User: Here is a nanobody aimed at a WYL domain-containing protein from Bacillales, possibly just one domain of it.

Target: MKYILRKHMEEKVPLEIIYLSEQGKITQRKIQVLEIYPGHIHAFCFLRQTKRTFKMNNILSARLIKAKYDQSG

Starting nanobody: DVQLVESGGGSVQAGGSLRLSCAASGRIDSNYAFAWFRQAPGKEREFVVAIDLASGITSYADSVKGRFTISVDNAKDTVYLQMNSLKPEDTAVYYCAAIQRGYYSNKPKFYWGLGTQVTVSS

Co-folded model of the target and the binder:
């Protein structure tokens, strides 16, 4: 988990996650990680257009989203 | 277009072990995560464990950490759940699930197996 979060922040490409909520609902989210803590992250959620807290144990899948243009600036 | 067939369920004494299998048919690629869920009588279905094929990320519910291990045999398109140190509280119907990312929507697609019963006696 921490490796892909670090790559996301270094390469400055969006991160797509499959997330399990406390109510057991599974959703797909595109996020920009803002801060990484033990056990959770703070991220901007593009779907909700707001900052959210995501528990690391509830991130079921994570993938870097390759942009059509270079974002490694 | 993905079908899942669970097997390996049964009855076991507390402290025992079982290995569940989930055979997947159809097209499997890096867009899928696989998961096990379970549902005990009178309770809602709950998450147990997942493995993401693309990244290898594994996620375990706190109640099963250290006792359950998920693995994948890509050559056989089969997902396994090794369950050790079983407790009566683990008694449930266990469902295999495949979770496909949505490319054109914000909703993943779920494919569910029919479930396999696990019963743990005191």
């Amino acid at each position: 988990m921490k490796y892909i979060l670090r790559k996301h922040m270094e390469e400055k490409v969006p991160l797509e996650i499959i997330y399990l909520s406390e109510q057991g609902k599974i959703t797909q989210r595109k996020i920009q990680v803002l801060e990484i803590y033990p056990g959770h992250i703070h991220a901007f959620c593009f779907l909700r257009q707001t900052k959210r807290t995501f528990k690391m144990n509830n991130i079921l899948s994570a993938r870097l989203i390759k942009a059509k243009y270079d974002q490694s600036g | 277009d993905v079908q899942l067939v669970e097997s390996g369920g049964g009855s076991v004494q507390a402290g025992g072990s079982l290995r569940l299998s989930c055979a997947a048919s159809g097209r499997i690629d890096s867009n899928y995560a696989f998961a096990w869920f379970r549902q005990a009588p009178g309770k809602e279905r709950e998450f147990v464990v997942a493995i993401d094929l693309a990244s290898g990320i594994t996620s375990y519910a706190d109640s099963v950490k250290g006792r359950f291990t998920i693995s994948v045999d890509n050559a056989k398109d089969t997902v396994y759940l090794q369950m050790n140190s079983l407790k009566p509280e683990d008694t449930a119907v266990y469902y295999c699930a495949a979770i496909q990312r949505g490319y054109y929507s914000n909703k993943p697609k779920f494919y569910w197996g029919l479930g396999t019963q696990v019963t743990v006696s005191s």

How does it sit?

Model: Structures and binding outcomes here are all computed predictions, not measurements. Numbering is sequential along each chain, not an antibody scheme.

The nanobody lies across the target's strands. CDR2 meets target residues Ile59 to Ala62, CDR3 covers target Glu16, Ile18 and Ile26 to Gln28, and CDR1 reaches target Arg63. Two framework phenylalanines add nonpolar contact. This is the first template; each round changes the best nanobody so far.

User: What about leucine in place of Asp52, with arginine in place of Asn106?

Model: Asp52, in CDR2, hydrogen-bonds to target Ser61; Asn106, in CDR3, touches target Leu47. The pair falls far behind in the prediction. No reliable pose emerges, and the two effects cannot be separated.

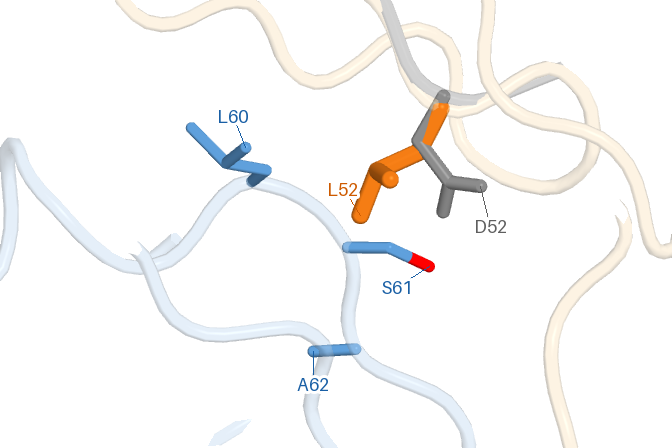
Leucine replacing Asp52, overlaid on the earlier pose near Leu60, Ser61 and Ala62, with the old side chain gray, the new orange and the target blue. Dashes in these pictures mark polar contacts in a single prediction; the text counts only contacts that most of the models share.

User: And just asparagine in place of Asp52?

Model: This alters the same partner of target Ser61, and gives a far poorer predicted binder. Placement is again uncertain. Asparagine has similar size but no charge, so the acidic group probably matters.

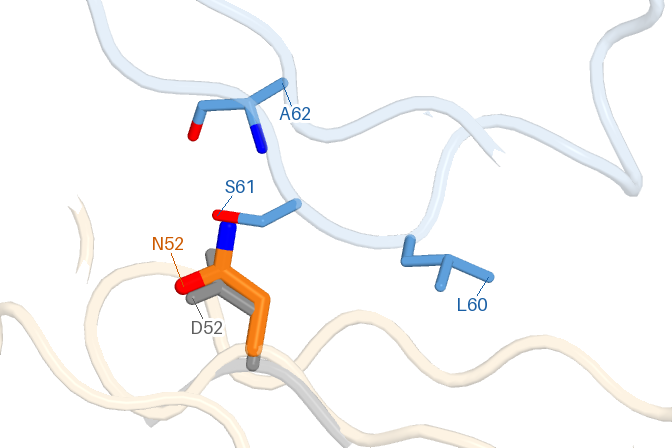
Asparagine replacing Asp52, overlaid on the earlier pose near target Leu60, Ser61 and Ala62.

User: Tyrosine in place of both Ile57 and Arg101?

Model: Ile57, in CDR2, touches target Met1 and Ala62. Arg101, in CDR3, forms a salt bridge with target Glu16 but lies near the likewise positive Arg63. The variant comes out ahead in the prediction and becomes the template. Tyr57 hydrogen-bonds to target Met56 and Asn57. Tyr101 spreads over target Glu16 to Ile18 and bonds to Ser61 and Ala62. Relieving repulsion may help, though either change could be responsible.

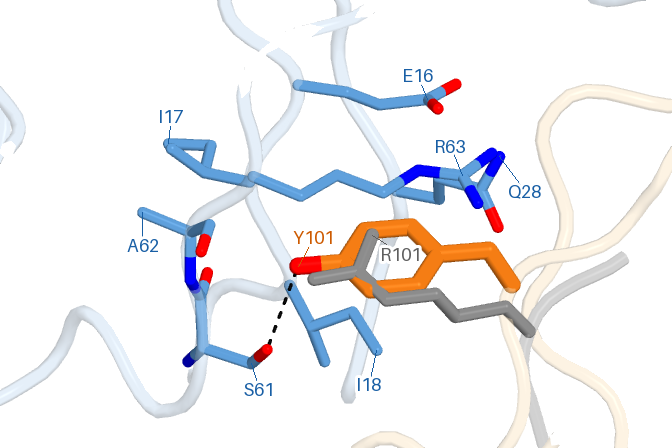
Tyrosine replacing Arg101 among target Glu16, Ile18, Ser61 and Arg63.

User: Tryptophan in place of Tyr32, and serine in place of Gly102?

Model: Tyr32, in CDR1, has no lasting target contact; Gly102, in CDR3, bonds through its backbone to target Gln28. The prediction is about level, so the template stays. Tryptophan finds no steady partner, and serine keeps a bond that needs no particular side chain.

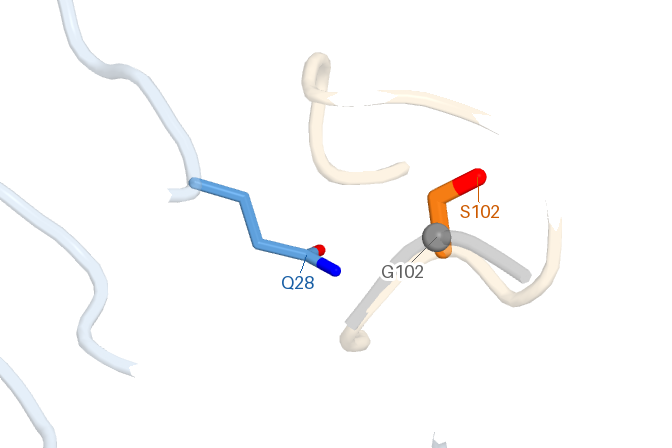
Serine replacing Gly102 beside target Gln28.

User: Arginine in place of Tyr32, with tyrosine in place of Ser59?

Model: Tyr32 lacks a steady partner, while Ser59, in CDR2, bonds to target Asn57's backbone. This is a poorer predicted binder. Arg32 bonds to target Ser61 and Tyr59 reaches target Leu20 and Leu60, but the nanobody's Asp52 loses its Ser61 bond. The new contacts may displace better ones.

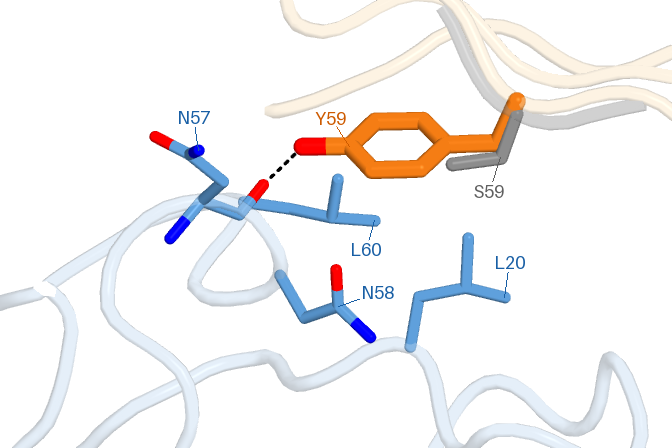
Tyrosine replacing Ser59 near target Leu20, Asn57 and Leu60, with the old binder overlaid on the new pose.

User: Leucine in place of Tyr101?

Model: The tyrosine both covers target Ile18's surroundings and bonds to Ser61 and Ala62. Leucine comes out behind in the prediction. It keeps much of the packing but none of those hydrogen bonds, suggesting that the ring, its hydroxyl or both matter.

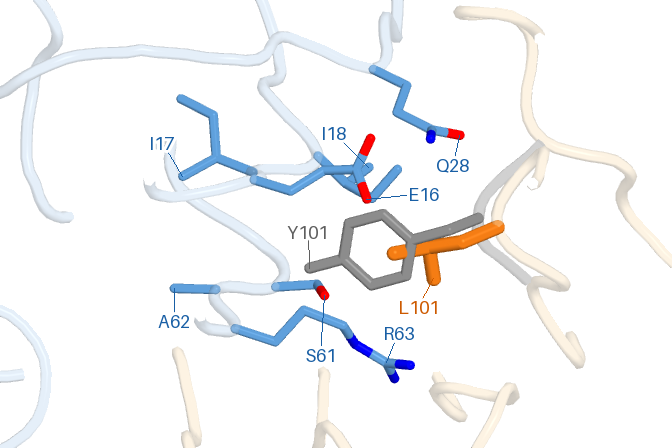
Leucine replacing Tyr101 among target Ile18, Ser61 and Ala62.

User: Leucine in place of Ala54?

Model: This CDR2 alanine makes no consistent target contact. The change yields a better predicted binder and is carried forward. Leu54 rests against target Arg63, with which the nanobody's Asp52 now forms a salt bridge. Leucine plausibly steadies the arginine's long side chain. Neighboring CDR2 contacts also rearrange.

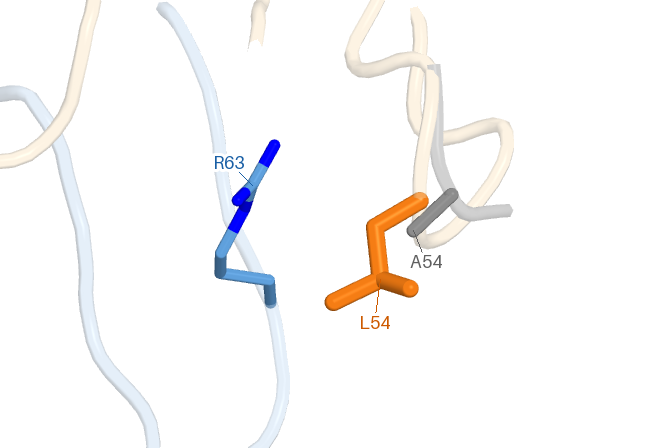
Leucine replacing Ala54 beside target Arg63, with the old binder overlaid on the new pose.

User: Glutamate in place of Tyr57?

Model: Tyr57 now lies against target Lys2, Ile4 and Ile59 through Ala62, bonding to Ile59's backbone. Predicted binding drops. Glutamate reaches only target Met1, and a charged side chain probably cannot replace the ring's broad coverage.

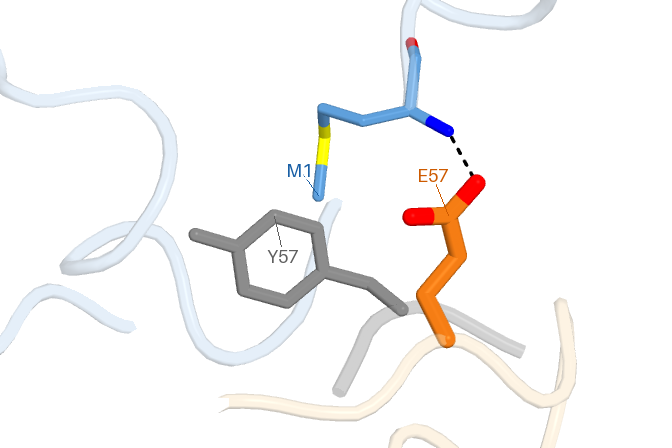
Glutamate replacing Tyr57 near target Met1, with the old binder overlaid on the new pose.

User: Methionine in place of Asp52, and leucine in place of Phe110?

Model: Asp52 engages target Ser61 and Arg63; Phe110, in CDR3, touches target Ile26. Together the changes land far behind in the prediction. The pose shifts: Leu110 still meets Ile26, but Met52 makes neither polar link. Losing aspartate is the likelier cause, given the asparagine result.

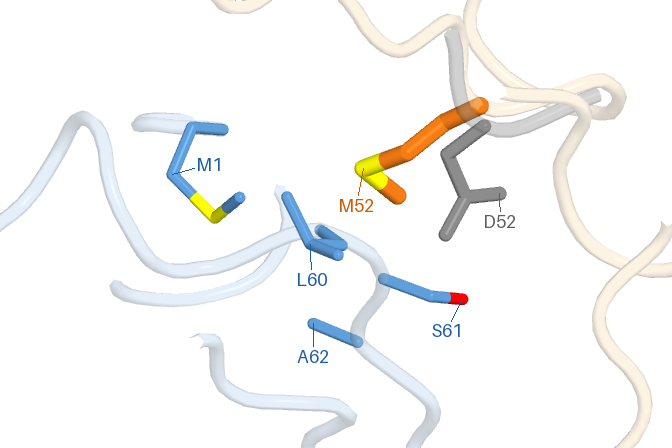
Methionine replacing Asp52 near target Leu60 and Ser61, with the old binder overlaid on the new pose.

User: Phenylalanine in place of Ser59?

Model: Ser59 now bonds to target Leu60's backbone. The result is a poorer predicted binder. The ring touches target Met1 and Leu60 through Ala62, but that bond disappears, as does the nanobody's Tyr57 bond to target Ile59. The site seems short of room.

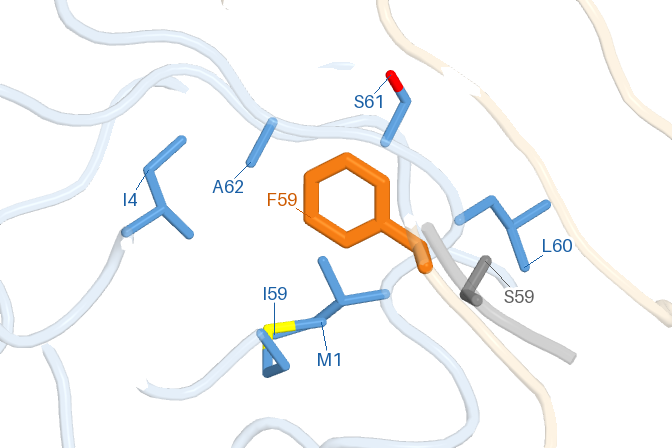
Phenylalanine replacing Ser59 near target Met1, Ile59 and Leu60.

User: Aspartate in place of Asn106, with valine in place of Phe110?

Model: Asn106 only grazes target Gln28, and Phe110 sits on target Ile26. This pair moves ahead in the prediction and is the new template. Asp106 gains a backbone bond with target Gln28 and a salt bridge to Arg29. Val110 keeps its contact, and the nanobody's Ile99, Pro108 and Trp112 join it around Ile26, perhaps because valine leaves room. This round cannot divide the credit.

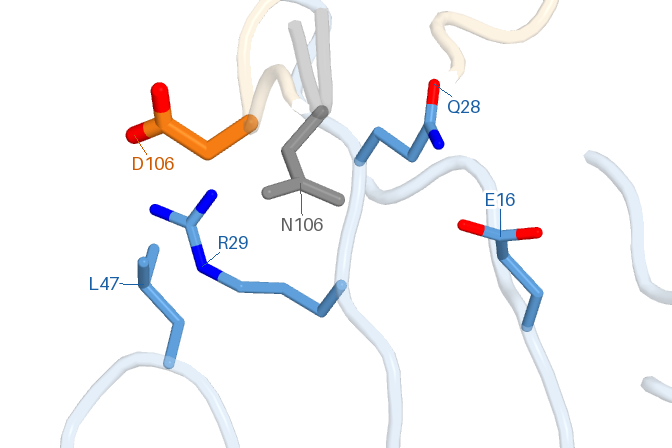
Aspartate replacing Asn106 near target Gln28, Arg29 and Leu47.

User: Leucine in place of Ser55, and threonine in place of Ser59?

Model: These CDR2 serines bond to the backbone of target Ala62 and Leu60, respectively. The variant trails in the prediction. Leu55 touches target Ile4 instead, Thr59 bonds to target Ile59, and several Arg63 contacts vanish. Extra bulk may unseat the loop.

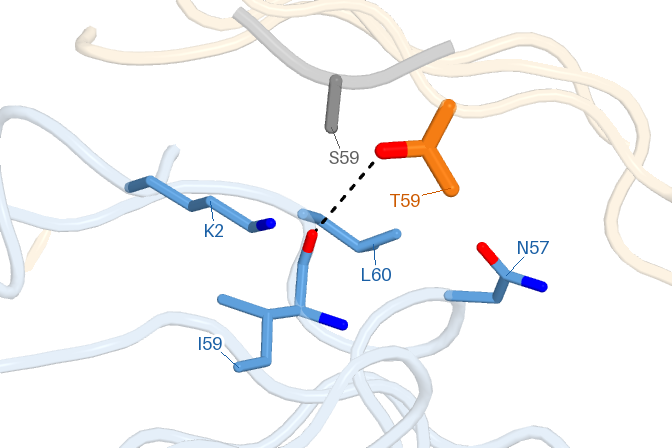
Threonine replacing Ser59 near target Asn57, Ile59 and Leu60.

User: Threonine in place of Ser55, with leucine in place of Tyr57?

Model: Ser55 holds target Ala62 and touches Arg63; Tyr57 spans target Lys2, Ile4 and Ile59 through Ala62. They give way to a poorer predicted binder. Thr55 merely brushes its neighbors, and Leu57 meets only target Met1 and Ala62. Both lose backbone bonds, so either could be the cause.

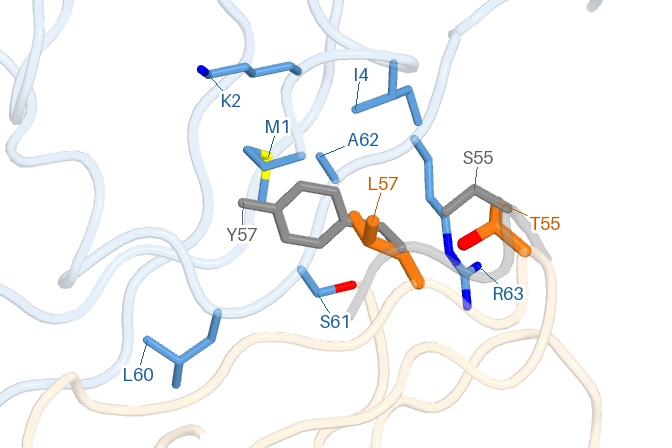
Leucine replacing Tyr57 and threonine replacing Ser55 near target Met1, Ala62 and Arg63.

User: Tryptophan in place of Ala50, and phenylalanine in place of Ile99?

Model: Ala50, in CDR2, touches target Leu60; Ile99, in CDR3, meets target Ile18 and Ile26. The prediction puts this pair far behind. Trp50 reaches all three and Phe99 keeps only Ile26, while bonds to target Ala62 and Arg63 are lost elsewhere. Two added rings probably overfill the center.

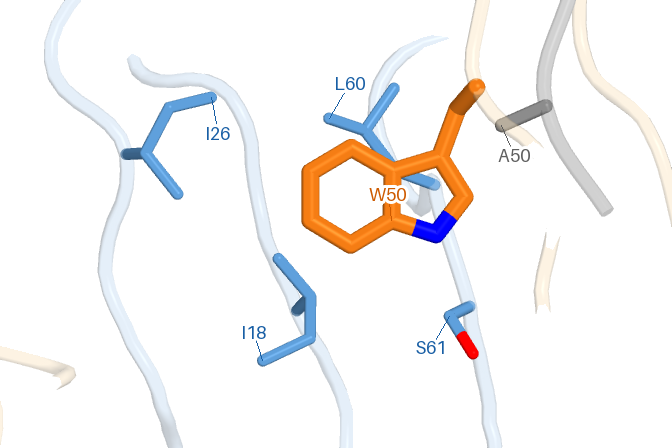
Tryptophan replacing Ala50 near target Ile18, Ile26 and Leu60.

User: Serine in place of Tyr57, with phenylalanine in place of Tyr101?

Model: Tyr57 bonds to target Ile59 amid broad packing, and Tyr101 bonds to target Ser61 and Ala62. The combination is a poorer predicted binder. Ser57 reaches only target Met1; Phe101 packs widely but lacks the hydrogen bonds. Either loss could explain it.

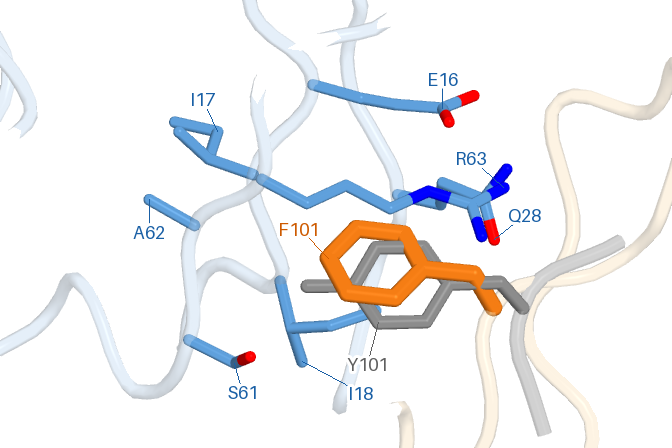
Phenylalanine replacing Tyr101 among target Ile18, Ser61 and Ala62.

User: Asparagine in place of Asp106?

Model: Asp106 links to target Gln28 and Arg29 and touches Leu47. The prediction hardly moves, and the template stays. Asparagine makes only glancing contacts, so the salt bridge appears dispensable, pointing to Val110 as the source of that pair's earlier gain.

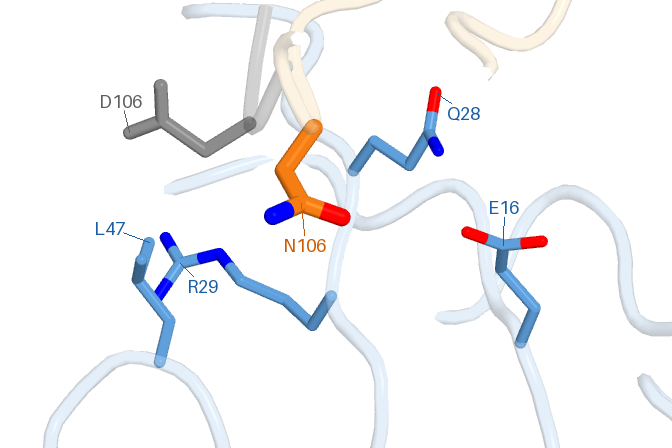
Asparagine replacing Asp106 near target Gln28, Arg29 and Leu47.

User: Which design is best overall?

Model: The template carrying Leu54, Tyr57, Tyr101, Asp106 and Val110 is a far better predicted binder than the start, with a confidently modelled interface.

Final nanobody: DVQLVESGGGSVQAGGSLRLSCAASGRIDSNYAFAWFRQAPGKEREFVVAIDLLSGYTSYADSVKGRFTISVDNAKDTVYLQMNSLKPEDTAVYYCAAIQYGYYSDKPKVYWGLGTQVTVSS

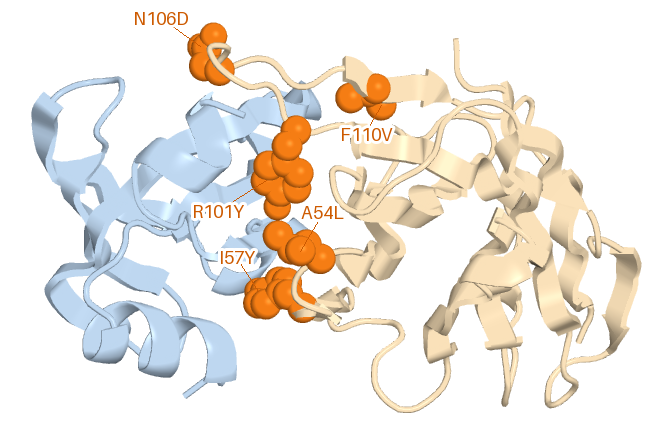
The final complex, target pale blue and nanobody pale orange, with changed side chains as orange spheres.

User: What does this target want from a binder?

Model: The predictions favor aspartate at nanobody position 52, engaging target Ser61 and Arg63, with leucine at 54 against that arginine. They favor tyrosines at 57 and 101, combining broad packing with bonds to the target backbone, and small serines at 55 and 59 along the same edge. Around target Ile26, compact valine appears to suit position 110. Charge at 106 seems optional.

They argue against removing the acid at 52, trading either tyrosine for a smaller side chain, putting a ring at 59, or enlarging 50 and 99 together.